The target is a lasso peptide biosynthesis PqqD family chaperone.

Target sequence: MSESSIFLTDVIAQDQGIVASDMAGEKVMLSVERGKYYNLGKTGGVIWDLIQSPVSVAGVIELLTDRYSVDRETCEQDVLPFLEKLRADGLIIVKAR

Starting binder sequence: QERLDFRELEPGSIDNEDGFLDFLRESVERLRAAGYSPEARERARSRVVAERRAEQRKLAARQ

Backbone model:
Amino acid sequence: MSESSIFLTDVIAQDQGIVASDMAGEKVMLSVERGKYYNLGKTGGVIWDLIQSPVSVAGVIELLTDRYSVDRETCEQDVLPFLEKLRADGLIIVKAR
Amino acid sequence: QERLDFRELEPGSIDNEDGFLDFLRESVERLRAAGYSPEARERARSRVVAERRAEQRKLAARQ
Repeated sequence: MSESSIFLTDVIAQDQGIVASDMAGEKVMLSVERGKYYNLGKTGGVIWDLIQSPVSVAGVIELLTDRYSVDRETCEQDVLPFLEKLRADGLIIVKAR
Repeated sequence: QERLDFRELEPGSIDNEDGFLDFLRESVERLRAAGYSPEARERARSRVVAERRAEQRKLAARQ
């Protein structure tokens, strides 16, 4: 379980059973299966919206570095752990290329 | 300003109780629209409320 990693080539999307709301610019979500709620914040909310439809992890990184002044390596280092937390809590679907 | 700080994903607090109750009300309605039974919606609601109370206790302990 914890040894699984998300790779840049993986395709990710929002899982089912999660409802989300924008609260003061932050994304707040409820997961039916987990019985939990999550505040992804503003930046996490941007990522959540980007994965409404399936998109590769590399694609997400590219979109973020294209829109913001952030270098690719820093973006990858920050985004991958965030996606791993979403996967661990069952919030996203991850499919190997 | 826009920040790309993804280093921590934590259950954030919704700033106030009215905001949380609005979020909860909207969420339950979306579950109803998606076809979840009244029992499933109430179970989800109850578990989320318990989660929020646990978060509030943790935040109070931190200062």

All structures and binding effects described here are computed predictions rather than measurements.

The first trial makes three substitutions in the starting binder, R7T, I14K and F23L, and predicted binding is greatly reduced. In the starting design, loop residue I14 rests against target V28 and Y37, while F23, on the first helix, contacts target M23, V28, M29, L30 and Y37. R7 has no stable partner. The variant cannot be placed reliably on the target. Adding a charge and removing a ring at the same hydrophobic patch may be responsible, but the effects cannot be separated.

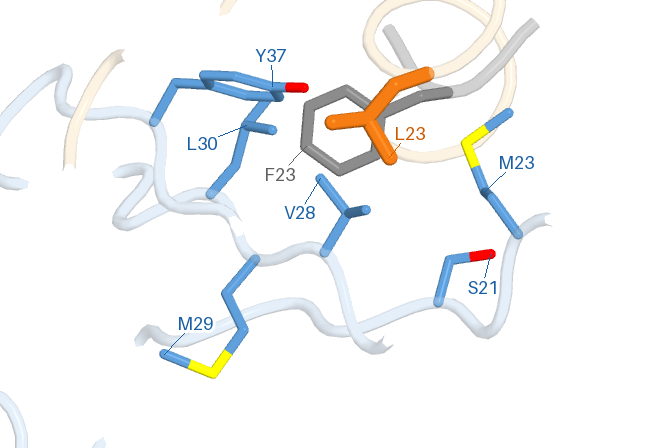
F23L among target M23, V28, L30 and Y37, with the old side chain in gray, the new one in orange and target residues in blue. In every panel, a dashed line is a polar contact in that particular model; the text goes by what most predictions agree on, which may be fewer bonds.

The second trial makes L9Y in the starting design, and predicted binding is improved. The loop leucine contacts only target F82. Tyrosine keeps that contact, extends to target Y38, L40, K85 and L86, and hydrogen-bonds to target D89 and the K85 backbone. The ring probably helps by covering more nonpolar surface while its hydroxyl finds polar partners. This variant becomes the best design so far.

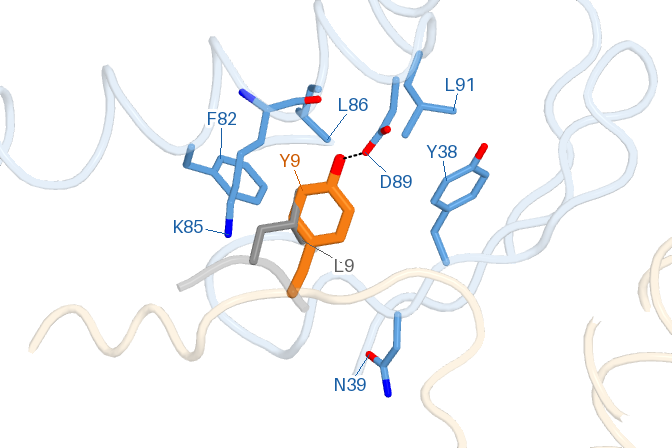
L9Y with target Y38, F82, K85, L86 and D89.

With R3P, predicted binding is essentially unchanged. The binder's loop arginine only grazes target Y68, and proline makes similarly faint contact with target Y68 and S69. Neither side chain seems to contribute much to the interface, and the substitution is not kept from this trial.

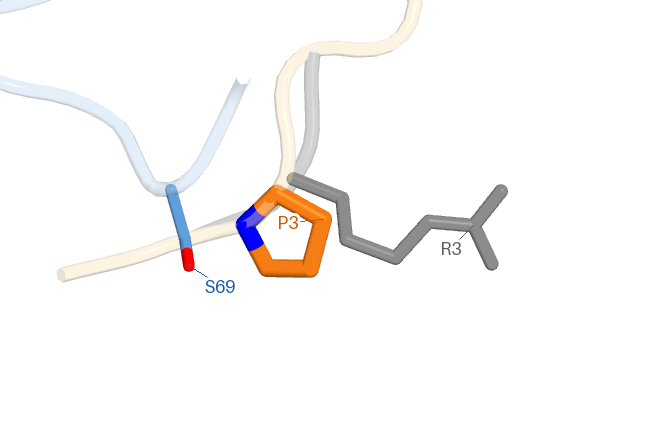
R3P beside target S69.

R47K, on the binder's second helix, comes out behind in the prediction. Arginine hydrogen-bonds to the backbone of target E33 and R34 and lies against target G35, whereas lysine retains only the G35 contact. Both are positively charged, so the difference may lie in arginine's longer reach and broader set of hydrogen-bond donors. R47 stays.

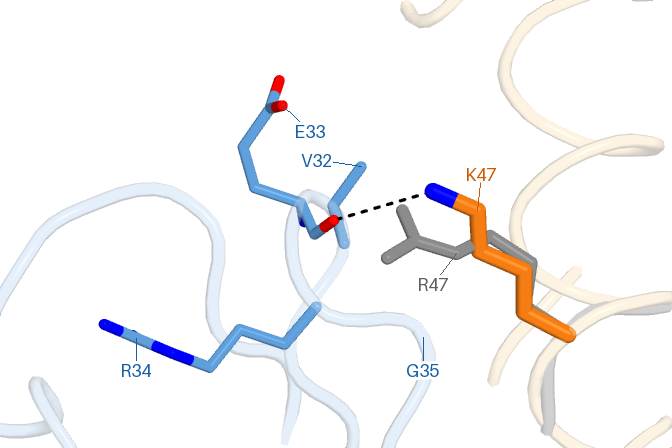
R47K near target V32, E33, R34 and G35.

The next trial combines F6L, Y9W, I14V and Y36F, and the variant is predicted to bind much more weakly. Binder W9 covers the same target residues as tyrosine but lacks its hydrogen bonds to D89 and the K85 backbone. The shorter V14 keeps target Y37 and loses V28. Binder L6 and F36 retain their predecessors' partners. The losses at positions 9 and 14 are plausible causes, though no substitution is isolated, and none is kept.

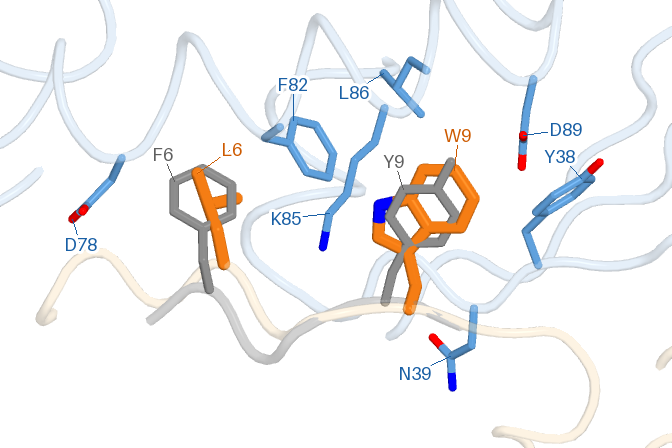
Y9W and F6L with target Y38, D78, F82, K85 and D89.

G12W leaves the binder far behind the best design so far in the prediction. This loop glycine uses its backbone to hydrogen-bond with target Y37. Tryptophan loses that bonding and merely brushes target Y37 and N39. The backbone bond from binder S13 to target N39 also disappears, as does the salt bridge from binder E8 to target K85. Glycine probably permits a close approach that a bulky side chain disrupts, and it is retained.

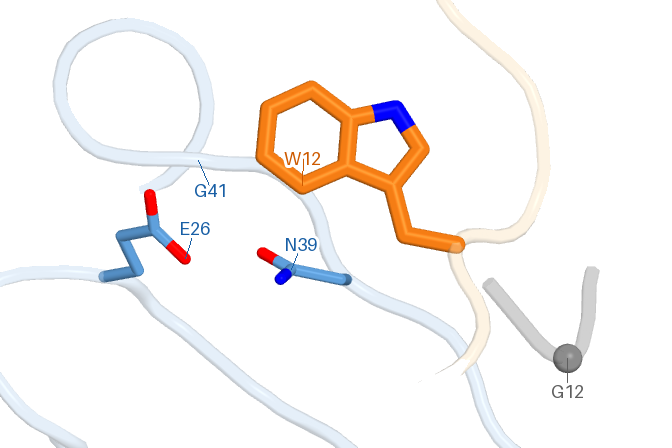
G12W with target E26, N39 and G41.

Predicted binding is also sharply reduced by S27N, on the first helix. The binder's small serine sits against target L30, and the asparagine variant has no dependable modelled pose. A larger polar group may be hard to accommodate against a leucine, which offers it no side-chain hydrogen bond. Serine stays.

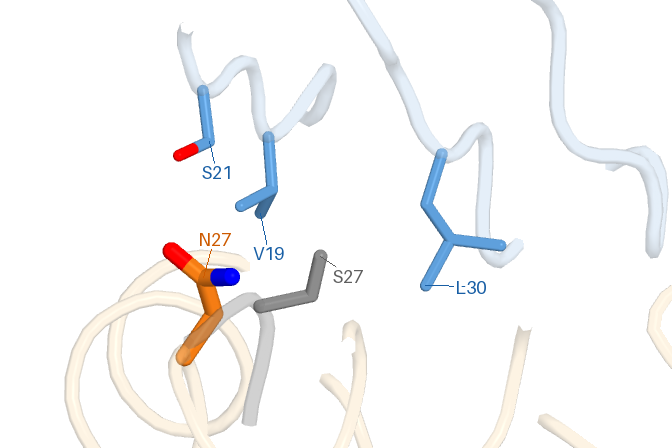
S27N with target V19, S21 and L30.

The Q1D variant is predicted to bind far more weakly. At the binder's N-terminus, glutamine lies against target Y68 and S69 and hydrogen-bonds to the S69 backbone. Aspartate is shorter, negatively charged and unable to donate a side-chain hydrogen bond. Any of these differences could matter, but the variant's placement is too uncertain to tell, and it is dropped.

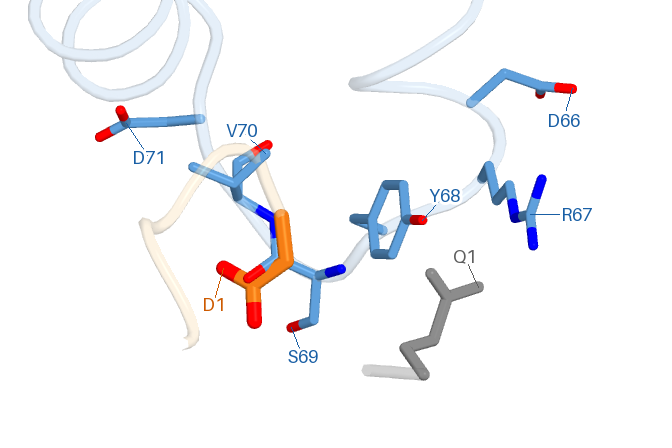
Q1D beside the target stretch from D66 to D71.

A44Y, on the second helix, greatly reduces predicted binding. Binder A44 makes only glancing contact with target L30, and with tyrosine there, no convincing complex emerges. The large ring may crowd the interface, since a light contact need not mean there is space to fill. Alanine is kept.

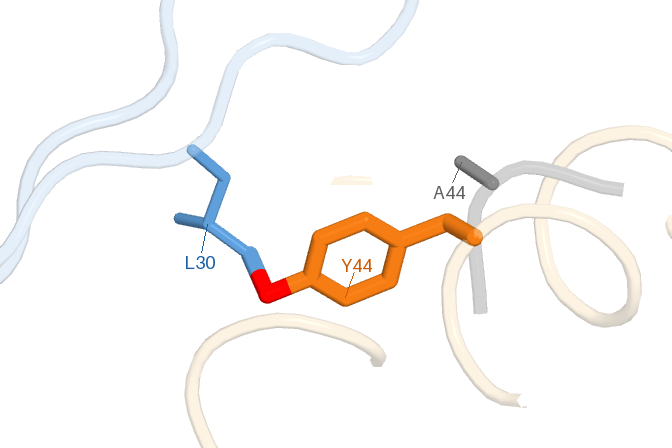
A44Y beside target L30.

E2R comes out about level in the prediction. The backbone of binder E2 hydrogen-bonds to that of target S69, whereas arginine only skims target T74. Other contacts lapse too, including binder L4 with target V70 and the salt bridge from binder E8 to target K85. The contacts do not explain why these losses cost so little. The best design so far still carries L9Y alone.

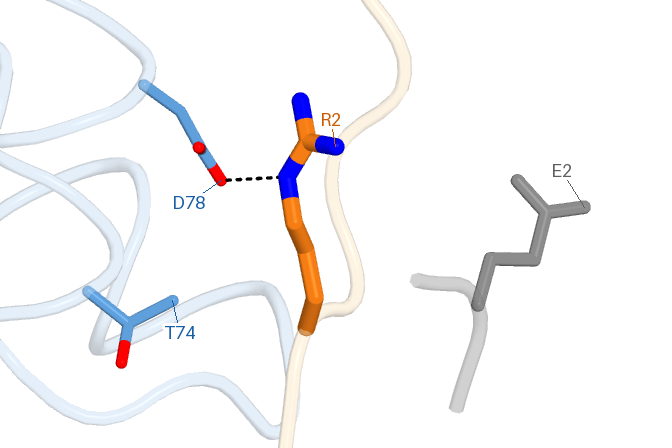
E2R with target T74 and D78.

With F23Y, predicted binding is strongly reduced. The binder's phenylalanine fits among target M23, V28, M29, L30 and Y37, while the tyrosine variant cannot be positioned with confidence. Only a hydroxyl has been added, which suggests that this hydrophobic site has no room or no partner for it. F23 stays.

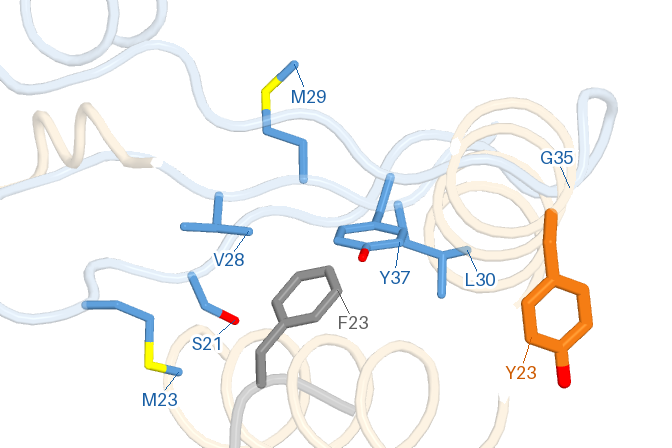
F23Y among target M23, V28, M29, L30 and Y37.

A trial combining R3P, D15L, G19I and E51Q comes out ahead in the prediction. Binder D15 has no lasting target contact, but leucine in its place reaches target V28. On the first helix, I19 settles against target M23, which glycine hardly meets. On the second helix, Q51 keeps the glutamate's contacts with target K36 and Y37 and adds a hydrogen bond to the Y37 backbone. Elsewhere, binder E2 gains a salt bridge to target K42, and binder E26 and R30 hydrogen-bond to target S21.

Wider hydrophobic coverage and an amide able to donate a hydrogen bond could both help. R3P makes little difference alone, so the other three are likelier contributors, in unknown shares. All four substitutions join L9Y in the best design so far.

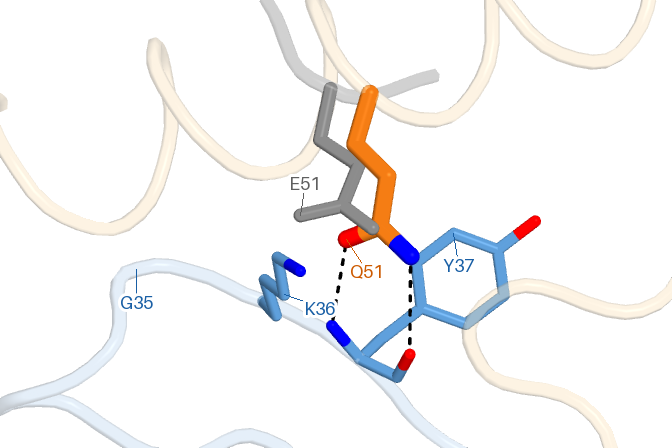
E51Q with target G35, K36 and Y37.

Together, E2D, F20I, Q51R and E55Q give a binder predicted to bind much more weakly. Three of the replaced residues converge on target Y37: F20 lies against it, Q51 bonds to its backbone and E55 also hydrogen-bonds to it. Binder E2 supplies the salt bridge to target K42. The variant yields no trustworthy pose, so disruption around Y37 is only a plausible explanation. The set is discarded.

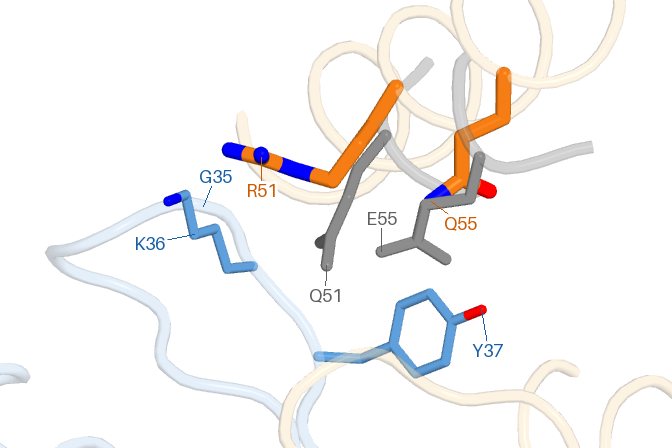
Q51R and E55Q with target G35, K36 and Y37.

The combination of L4A, E8I, F20L and Y36F falls far behind in the prediction. Beforehand, binder L4 contacts target T43, Y68 and V70, and E8 forms a salt bridge with target K85. Binder F20 and Y36 meet target Y37 and V32, respectively. The substitutions shrink nonpolar side chains and remove a charge, possibly loosening several sites at once, but the new contacts cannot be modelled reliably. None is carried forward.

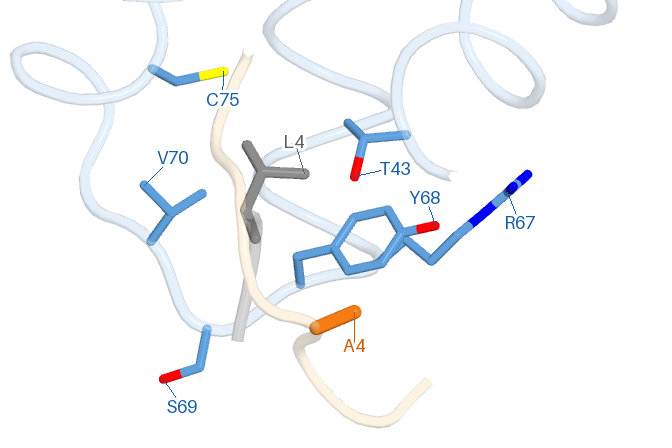
L4A with target T43, Y68, S69 and V70.

When Y9P, E26R and R52W are made together, predicted binding is improved. Binder P9 gives up the tyrosine's hydrogen bonds to target K85 and D89 and sits against target T43, D78 and F82. Binder R26 loses the glutamate's hydrogen bond to target S21 and only brushes that strand. W52 contacts target Y37 without the arginine's hydrogen bond. Binder D22 gains a contact with target M23, while the salt bridge from binder E2 to target K42 is lost.

The contacts alone do not explain the gain. Proline may stiffen the loop in a useful shape, and tryptophan may offer target Y37 a broader surface, but neither is tested alone. All three substitutions enter the best design so far.

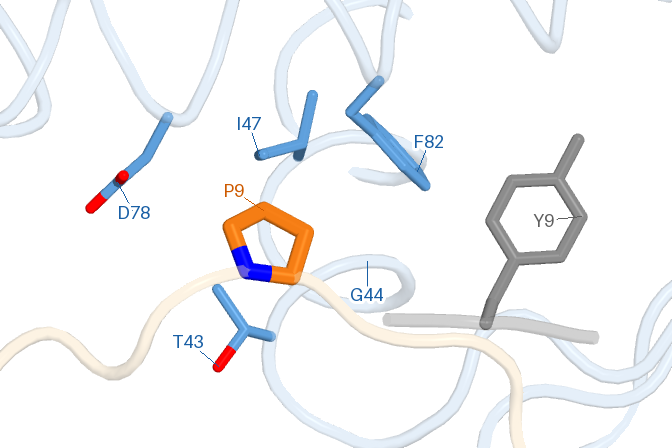
Y9P with target T43, I47, D78 and F82.

F23M reduces predicted binding by a large margin. Methionine keeps the contacts with target V28, M29 and L30, but exchanges target M23 and Y37 for V19, A20 and S21. Binder R30 loses its hydrogen bond to the target A20 backbone, and binder L31 loses target V19. Although some contacts appear elsewhere, a flexible nonpolar chain seems a poor replacement for the flat, rigid ring. Phenylalanine is retained.

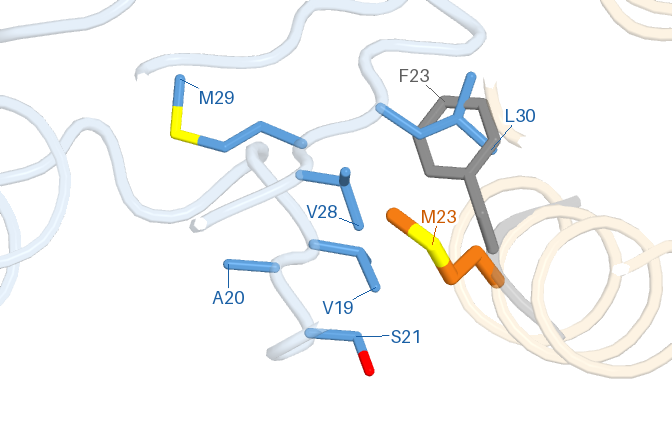
F23M among target V19, A20, S21, V28, M29 and L30.

A variant carrying L4V, F23V and S27M is predicted to bind far more weakly. In the best design so far, L4 rests on target Y68 and pairs its backbone with target S69, F23 fills the hydrophobic patch, and S27 meets target L30. No reliable arrangement is found for the variant. Losing the ring at 23 and enlarging 27 echo the earlier single substitutions, though their shares here are unknown. The variant is set aside.

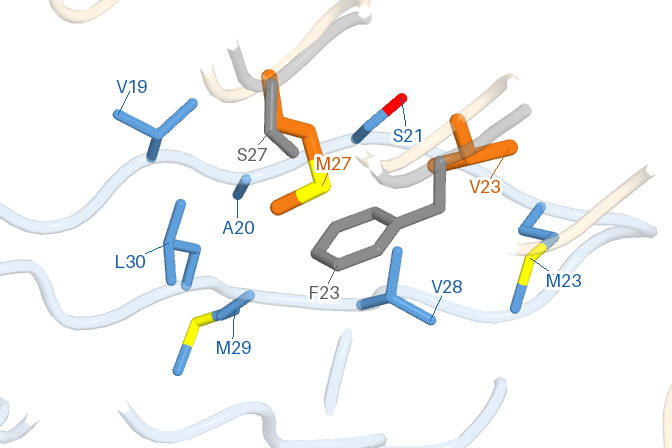
F23V and S27M with target V19, S21, M23, V28 and L30.

With L4G, F23N and L24S, the binder comes out far behind in the prediction. These substitutions remove the side chain facing target Y68, put a polar amide where the ring meets the hydrophobic patch, and shorten a leucine that lightly touches target L30. The resulting pose is too uncertain to interpret, but lost nonpolar surface is a likely cause. None is kept.

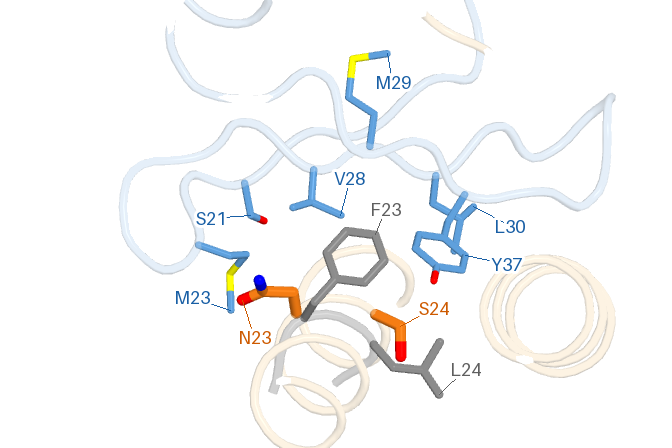
F23N and L24S with target M23, V28, M29, L30 and Y37.

The best design overall carries R3P, L9P (by way of tyrosine), D15L, G19I, E26R, E51Q and R52W. It is predicted to bind much more tightly than the starting design, and its interface is modelled with confidence.

Final binder sequence: QEPLDFREPEPGSILNEDIFLDFLRRSVERLRAAGYSPEARERARSRVVAQWRAEQRKLAARQ

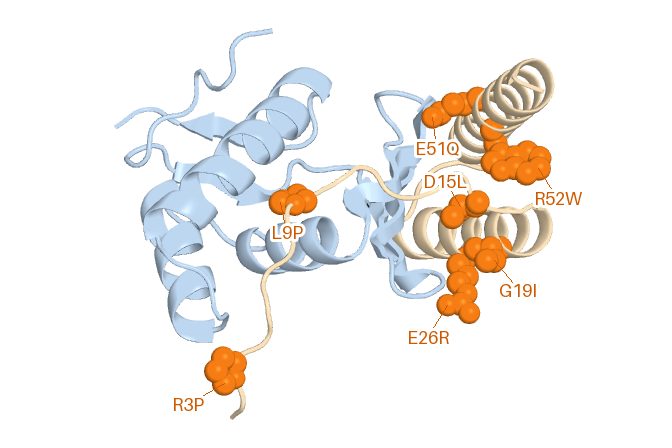
The whole final complex, with the target in pale blue, the binder in pale orange and side chains that differ from the start as orange spheres.

The predictions favor a binder that covers the target's hydrophobic strand surface at M23, V28, M29, L30 and Y37. Phenylalanine at binder position 23 is central, with a small serine at 27 against target L30. Nonpolar L15 and I19 extend this coverage, although their support comes from a combined trial. Binder F20, V48, Q51, W52 and E55 surround target Y37 with packing and hydrogen bonds. Nearby, binder R30 bonds to target A20 and S21, binder L31 and Y36 cover target V32, and arginine is preferred to lysine at binder position 47.

The binder's N-terminal loop provides a second contact area, with Q1 against target R67, nonpolar L4 and F6 around target Y68, and G12 pairing with the target backbone. Position 9 admits more than one solution near target F82: tyrosine is favored over leucine on its own, and proline is favored in company with R26 and W52. Positions 2 and 3 tolerate the single substitutions tried.

The predictions argue against replacing binder F23, even with tyrosine or methionine, against adding bulk at G12, S27 or A44, and against aspartate at position 1. They favor keeping the central ring and these small residues while extending contact at the edges of the hydrophobic patch.